The surface that the binder covers on its target, a TerB family tellurite resistance protein from Cyanophyceae, is largely helical. It combines hydrophobic side chains with several acidic ones and takes in a proline-rich loop near the N-terminus. The binder is a 90-residue minibinder with three helices. All structures here are computed, and every statement about binding is a prediction drawn from a modeled interface, not a measurement.

Target sequence: MSATPAPPPITPHQMNILRAVTAMAWSDGVLEAAEVEVMATRLSQGFHPNPEGQSELARHIREYFTQRIPLAEVLPKVPNPEDRRLILKLGYLVITASARTPEEPRINMEEQAAFQQLVSALDLPDSVVESVSEEASQELGDVQVEPIEVLISGFTQHYSCTH

Starting binder sequence: SGRERRRHFILRLIWVAAFKILLVNLRKFVRNMSKEERVRISREYYERYLRAFRSFLREVGIKDEAMRKSTEEIMRKMFERFLREIVREN

A model of the two together, with the target as the first chain:
């Protein structure tokens, strides 16, 4: 037995939220299979104190991240509208934050098309889509806040409401 | 370079978001422990998680110290807030 107590496992639902966010960023194969493998190994070691739990968690992470499953296949596993709202906000922030350099425009035509596909797939009311887009745009305009901190604040708020 | 920046952003996002999930699960796990044990156990998981993150960066060949330090600072702030919250709970 490990001297450190075993933690509660990361759930498939928690991983599906992360997969939906990263699906927007994997459109051109940015993460290589070898990197995903190292990720699965090291994340599982960070979560779990013993080898059996690490192997099982690594298997789940590997399944979620190496298949490059299209967003349309992931979204049926995330039926909760509040989760879908979070995915939309994260997708917007990932798209706009990843292009934030002086040399690149804020959003190019390819990124706009990807965002519109996400909006269509999430099947959210137009008023919700507008609200999310405005929130994210305003938060990115705050020069004191890193985009990742905005995303994590959204996770904190979401988990507080559901648990 | 744009691709590399996106790769680093995605990696940072995954590690920080997964850290948040770890803290959520850890709060539930330590809730029935004494406050001293809550802090001790939580710190063990935090330090384990940082070691795993650093090992990951090393293995994939990321040597960007500013990226590593910025990411760890975000997680450190999250952890300090977490500790204050679990000490206040019954």
């Amino acid at each position: 037995m490990s001297a450190t107590p075993a933690p509660p496992p990361i759930t498939p639902h928690q991983m599906n939220i992360l997969r939906a966010v990263t699906a927007m960023a994997w459109s051109d194969g940015v993460l290589e299979a070898a990197e995903v493998e190292v990720m699965a190994t090291r994340l599982s070691q960070g979560f779990h104190p013993n080898p059996e739990g690490q192997s099982e968690l690594a298997r789940h992470i590997r399944e979620y991240f190496t298949q490059r499953i299209p967003l349309a296949e992931v979204l049926p596993k995330v039926p909760n509208p509040e989760d879908r709202r979070l995915i939309l906000k994260l997708g917007y922030l990932v798209i706009t934050a990843s292009a934030r350099t002086p040399e690149e425009p804020r959003i190019n035509m390819e990124e706009q098309a990807a965002f519109q596909q996400l909006v269509s797939a999430l099947d959210l009311p137009d008023s919700v889509v507008e609200s999310v887009s405005e929130e994210a745009s305003q938060e990115l305009g705050d020069v004191q806040v890193e985009p990742i901190e905005v995303l994590i604040s959204g996770f904190t708020q979401h988990y507080s409401c559901t648990h | 370079s744009g691709r590399e920046r996106r790769r680093h952003f995605i990696l940072r996002l995954i590690w920080v978001a997964a850290f948040k999930i770890l803290l959520v699960n850890l709060r539930k796990f330590v809730r029935n422990m004494s406050k001293e044990e809550r802090v001790r156990i939580s710190r063990e998981y935090y330090e384990r998680y940082l070691r795993a993150f650093r090992s990951f960066l090393r293995e994939v060949g990321i040597k960007d110290e500013a990226m590593r330090k910025s990411t760890e600072e975000i997680m450190r702030k999250m952890f300090e807030r977490f500790l204050r919250e679990i000490v206040r709970e019954n």

In the starting design, helix 1 supplies most of the interface. Its Arg5, Arg6 and Arg7 form salt bridges with target Glu104, Asp28 and Glu35, and a mostly hydrophobic stretch follows. Helix 2 covers target Val38, Arg42 and Phe47, while helix 3 meets the target's C-terminal region. This design is the first lead, and each variant is built on and compared with the current lead.

Here the binder changes Asp64 to Ser and Arg81 to Lys are examined together. They are predicted to enhance binding. Position 64 lies in a loop and position 81 in helix 3, and neither holds a persistent contact with the target before or after. The contacts therefore do not explain the gain, and it cannot be assigned to either change alone. Both are carried forward.

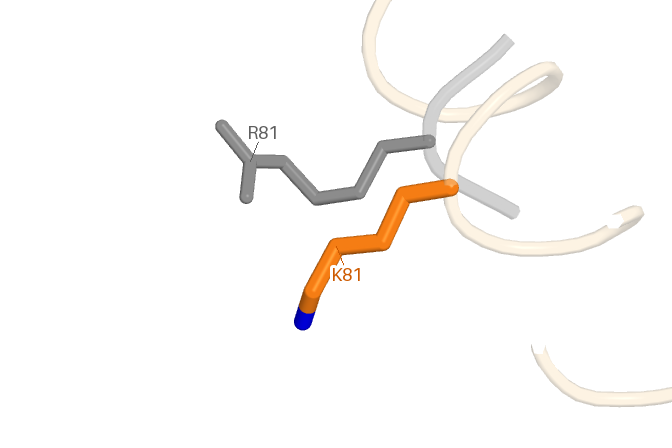
Binder Arg81 to Lys, with the old side chain in gray and the new one in orange; target residues, blue in the close-ups, are too distant to appear here. These views use one predicted model apiece and draw its polar contacts as dashes; the text goes by what most predictions agree on, which may be fewer bonds.

The next variant changes Val60 to Tyr in helix 2, and predicted binding worsens sharply. Valine rests against target Glu35 and Val38. Tyrosine stays against Glu35 and adds a hydrogen bond to it, but loses Val38. The site appears to suit a compact hydrophobic side chain, and the hydrogen bond may not compensate for the poorer fit of a large ring. Val60 is retained.

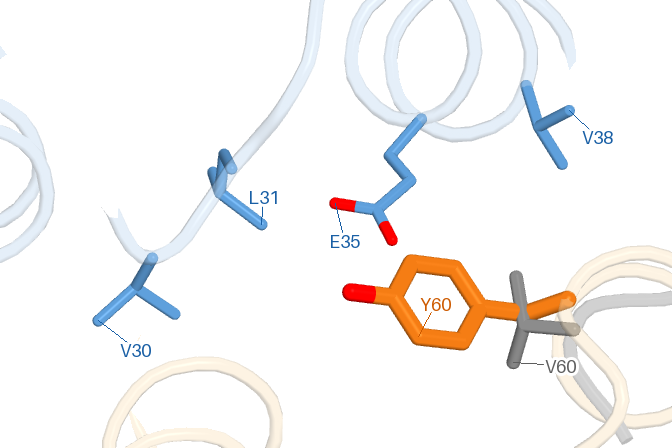
Binder Val60 to Tyr, shown with target Val30, Leu31, Glu35 and Val38.

Due to the change of Val24 to Pro in helix 1, the modeled interaction is reinforced. Valine only grazes target Gln14 and Ser160, and proline keeps just the marginal contact with Gln14. The binder as a whole, however, moves on the target. Its Arg5 trades a hydrogen bond to the backbone of target Ser98 for one to that of Arg106, and settles against Asn108 and Glu111. Binder Arg6 loses its contact with target Val94 and its salt bridge to Glu111. Proline tends to bend a helix, so the gain may come from repositioning rather than from local packing. This variant becomes the current lead.

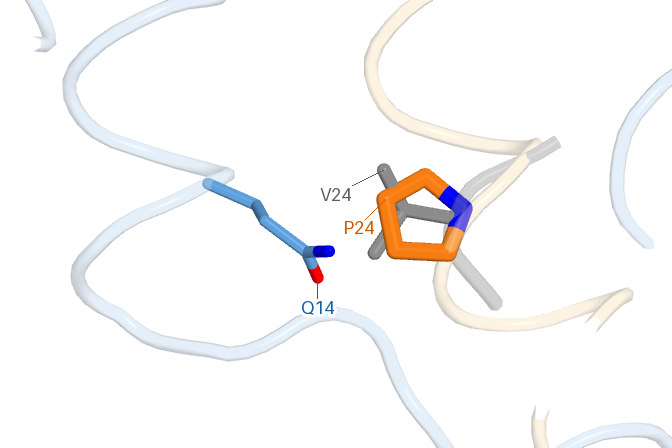
Binder Val24 to Pro near target Gln14, with the old binder superimposed on the new pose.

When Phe9 to Leu is modeled in helix 1, the complex is strongly destabilized. In the current lead, the phenylalanine ring sits among target Gly91, Val94, Ile95, Ala114 and Phe115. Leucine lies against Pro147 and Ile148 instead, the binder shifts, and its Arg5 loses the contacts with target Arg106, Asn108 and Glu111. The broad aromatic ring probably fills this hydrophobic site and anchors the helix in a way that a smaller, branched side chain cannot. Phe9 stays.

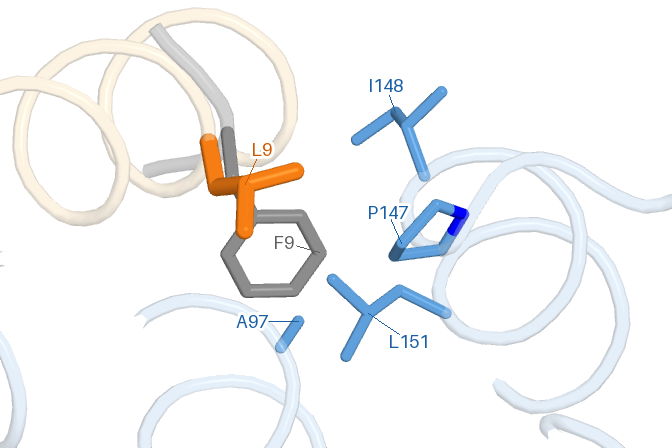
Binder Phe9 to Leu with target Ala97, Pro147, Ile148 and Leu151, the old binder overlaid on the new pose.

Here the neighboring change, Ile10 to Trp, is examined. Computed binding to the target is enhanced by it. Isoleucine contacts target Met24, Ala25, Asp28 and Val30. Tryptophan gives up Val30 but keeps the others, reaches Ala114 and Leu118, and forms a hydrogen bond with Asp28. An indole offers a large nonpolar face and an NH donor, which plausibly suits a hydrophobic site bordered by an acid. Nearby, binder Arg3 and Arg6 take up contact with target Val30, although Arg5 and Arg6 lose some hydrogen bonds. Trp10 joins the current lead.

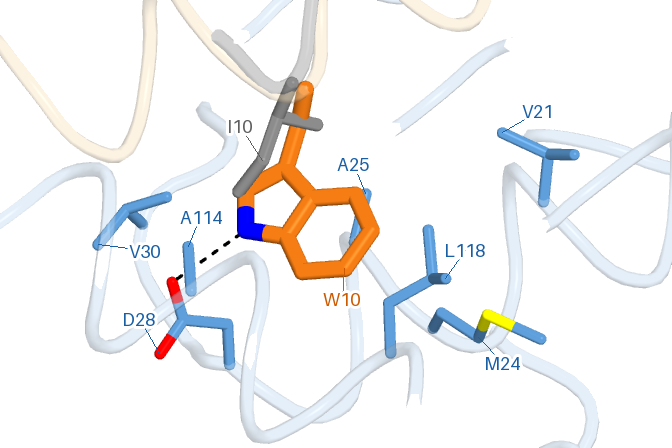
Binder Ile10 to Trp among target Met24, Ala25, Asp28, Val30, Ala114 and Leu118.

It is Leu22 to Val, further along helix 1, that is considered next: predicted binding holds. Leucine lies against target Phe47, and valine preserves that contact while also meeting target Ile10. A somewhat shorter hydrophobic side chain seems sufficient but offers no clear advantage, so the current lead keeps Leu22.

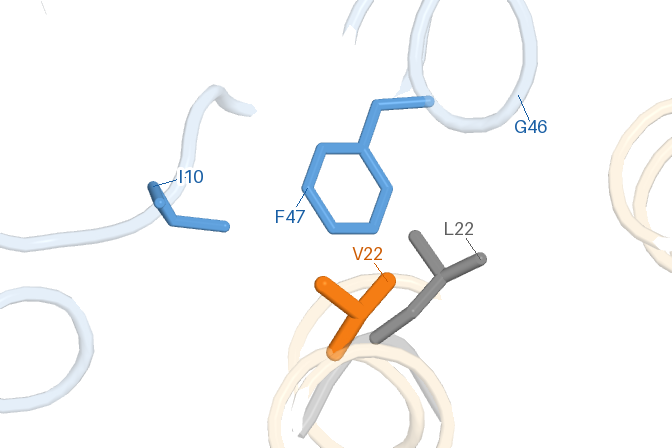
Binder Leu22 to Val beside target Ile10, Gly46 and Phe47.

With Ala18 to Glu and Phe29 to Arg, both in helix 1, the modeled interaction is essentially undisturbed. Glutamate keeps alanine's contacts with target Leu18 and Phe47 and adds Leu43. Phenylalanine lies along target Pro5, Ala6 and Pro7, whereas arginine rests on Pro5 and forms a hydrogen bond with the Ala6 backbone. A charge among hydrophobic residues is usually costly, but this pair cannot show whether both changes are neutral or one offsets the other. Neither is adopted.

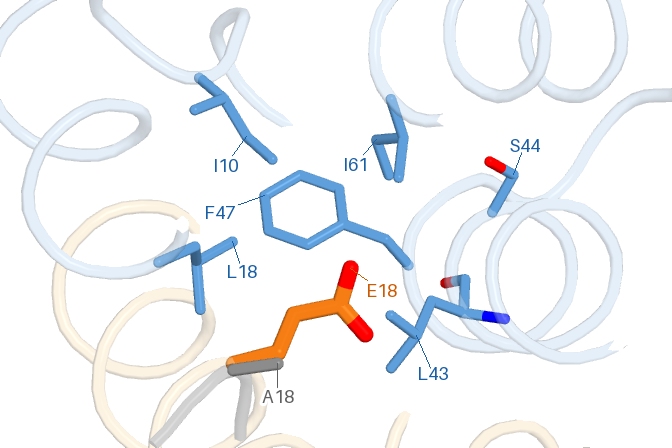
Binder Ala18 to Glu, with target residues including Leu18, Leu43 and Phe47.

When Leu22 to Gly is modeled, the complex is destabilized. Without a side chain, position 22 hardly reaches target Phe47. Binder Asn25 also loses its hydrogen bond to the backbone of target Pro9, and binder Lys20 its salt bridge to target Glu139. Both the lost packing and glycine's low helix propensity may contribute. The current lead is unchanged.

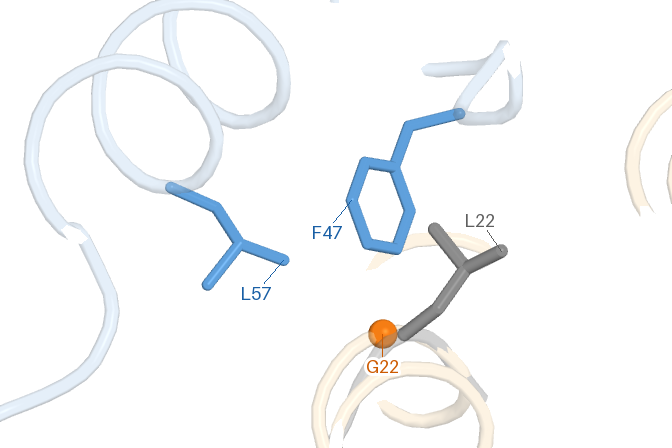
Binder Leu22 to Gly with target Phe47 and Leu57, the old binder superimposed on the new pose.

Here Leu22 to Lys is examined. Binding is predicted to be largely unaffected. Like leucine, lysine contacts target Phe47, and it adds a hydrogen bond to the backbone of target Pro8. Its aliphatic stem presumably stands in for leucine while its charged tip finds a polar partner. The change is not carried forward.

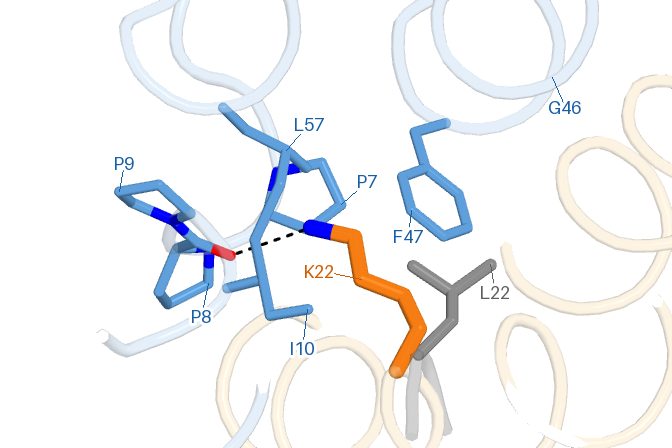
Binder Leu22 to Lys, with target residues including Pro7, Pro8, Pro9 and Phe47.

The next variant combines Leu11 to Tyr with Val16 to Asp in helix 1, and computed binding worsens greatly. Tyrosine retains leucine's contacts with target Leu31, Glu35 and Met39 and adds a hydrogen bond to Glu35. At position 16, valine's contact with target Val94 gives way to one between aspartate and target Ile152. Binder Trp10 also loses target Leu118, and binder Arg6 its salt bridge to target Glu110. A carboxylate on a hydrophobic surface is a plausible cause, but the bulkier tyrosine cannot be excluded. Both changes are set aside.

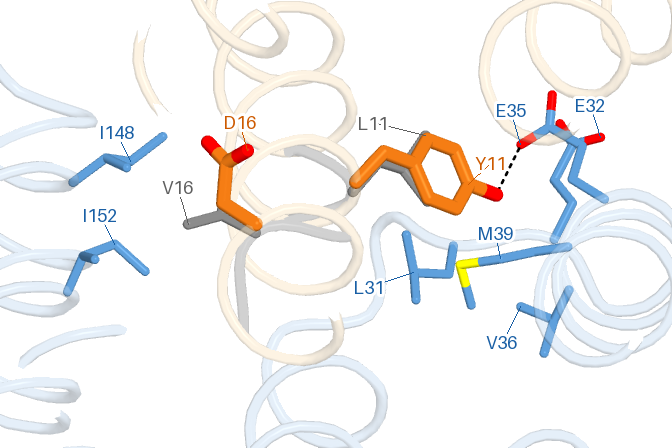
Binder Leu11 to Tyr and Val16 to Asp with target Leu31, Glu35, Met39, Ile148 and Ile152, the old binder overlaid on the new pose.

With Phe9 to Ile in helix 1 and Phe56 to Met in helix 2, the predicted interaction is severely undermined. Methionine covers the same target residues as Phe56: Val38, Met39 and Arg42. Isoleucine keeps target Val94 and gains Ala97, but loses Ile95, Glu111, Ala114 and Phe115. The binder moves, and its Arg5 parts from target Asn108 and Glu111. The resemblance to the Leu9 variant points to the missing ring at position 9, although a cost from Met56 remains possible. Both phenylalanines are retained.

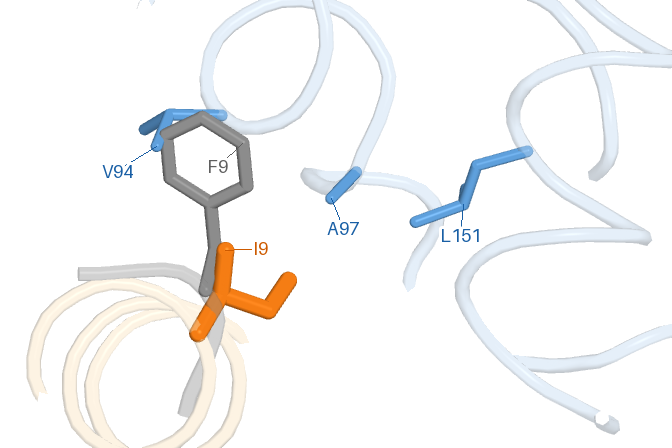
Binder Phe9 to Ile with target Val94, Ala97 and Leu151, the old binder superimposed on the new pose.

When Tyr45 to Phe is modeled in helix 2, the stability of the complex is little affected. Tyrosine rests against target Pro7 and Pro49, whereas phenylalanine only brushes Gly46 and Phe47. These proline contacts therefore seem to contribute little. The current lead keeps Tyr45.

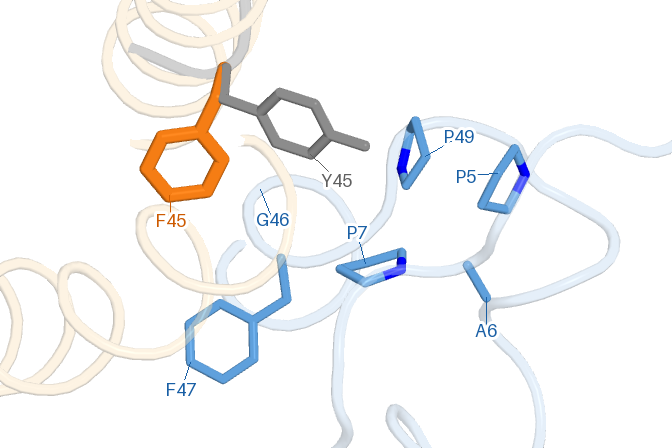
Binder Tyr45 to Phe, with target residues including Pro7, Gly46, Phe47 and Pro49.

Here Ser70 to Arg and Lys77 to Tyr, both in helix 3, are examined. Expected binding is about the same. Arginine stays against target Ala97, but its hydrogen bond goes to the backbone of Ala99 instead of Ala97. Tyrosine exchanges lysine's contact with target Leu140 for packing and hydrogen bonds with Glu139, whose salt bridge passes from binder Lys20 to Lys81. The new polar contacts appear to be worth about as much as the old, and neither change is kept.

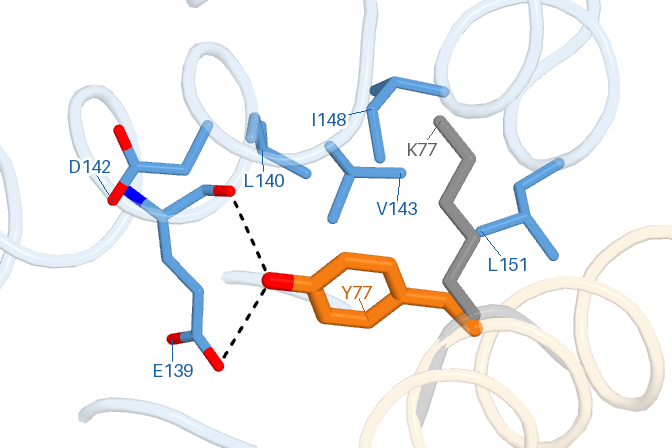
Binder Lys77 to Tyr, with target residues including Glu139, Leu140, Asp142 and Val143.

It is Leu22 to His that is considered next: predicted binding worsens markedly. Histidine keeps the contact with target Phe47, adds Pro7 and Ile10, and forms a hydrogen bond with the Pro8 backbone, so local contacts do not explain the loss. The binder does shift, separating its Arg5 from target Asn108 and Glu111, and its Arg6 from target Glu110. Lysine makes a similar hydrogen bond without penalty, which suggests that the rigid ring is accommodated only at the expense of distant contacts. Leu22 stays.

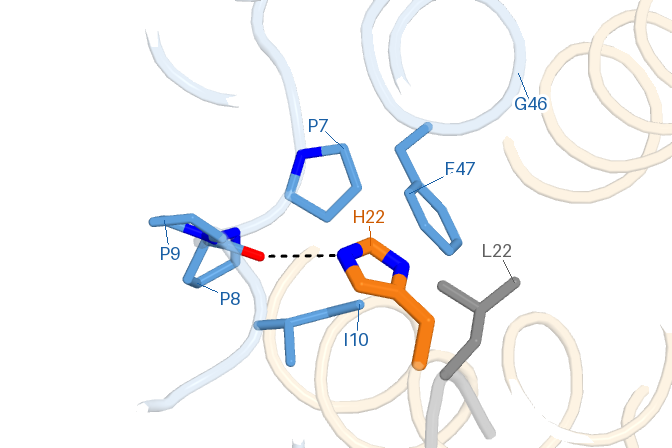
Binder Leu22 to His beside target Pro7, Pro8, Pro9, Ile10, Gly46 and Phe47.

With Tyr45 to Leu, the computed interaction is essentially undisturbed. Tyrosine's packing against target Pro7 and Pro49 is replaced by glancing contact with Pro7 and Gly46. Together with the Phe45 variant, this suggests that neither the hydroxyl nor the ring is needed here. The change is not adopted.

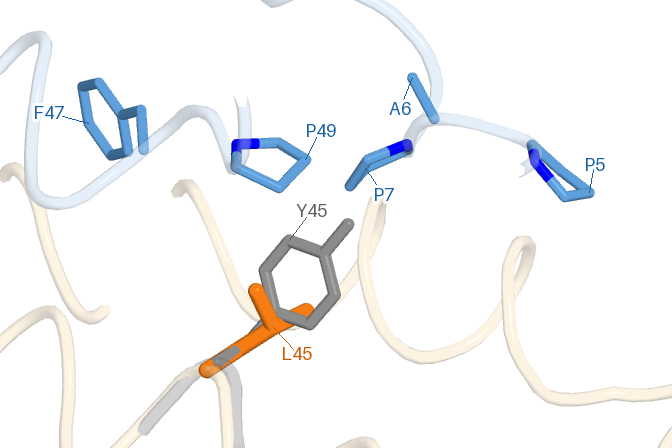
Binder Tyr45 to Leu beside target Pro5, Ala6, Pro7, Phe47 and Pro49.

The best design overall carries Ile10 to Trp, Val24 to Pro, Asp64 to Ser and Arg81 to Lys. It is predicted to bind far better than the starting design, and its interface is modeled with confidence.

Final binder sequence: SGRERRRHFWLRLIWVAAFKILLPNLRKFVRNMSKEERVRISREYYERYLRAFRSFLREVGIKSEAMRKSTEEIMRKMFEKFLREIVREN

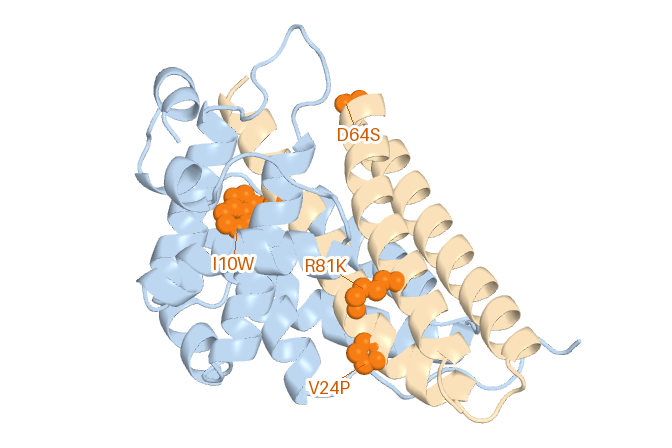
The whole final complex, with the target in pale blue, the binder in pale orange and the side chains that differ from the start as orange spheres.

Against this target, the predictions favor a binder anchored by aromatic residues early in helix 1: phenylalanine at position 9, against target Val94, Ile95, Ala114 and Phe115, and tryptophan at position 10, combining hydrophobic packing with a hydrogen bond to target Asp28. Beside them, binder arginines 5, 6 and 7 pair with the target's acidic residues, and a compact valine at position 60 meets target Glu35 and Val38. Proline is favored at position 24, apparently for its effect on placement, and Ser64 and Lys81 are favored as a pair, for reasons that remain unclear. Position 22 is served by leucine, valine or lysine, each offering an aliphatic surface to target Phe47, while position 45 accepts tyrosine, phenylalanine or leucine. The predictions disfavor a smaller aliphatic residue at position 9, tyrosine at 60, glycine or histidine at 22, and the combination of Tyr11 with Asp16. An added hydrogen bond does not by itself improve predicted binding, and the favored designs preserve the hydrophobic fit and the seating of helix 1.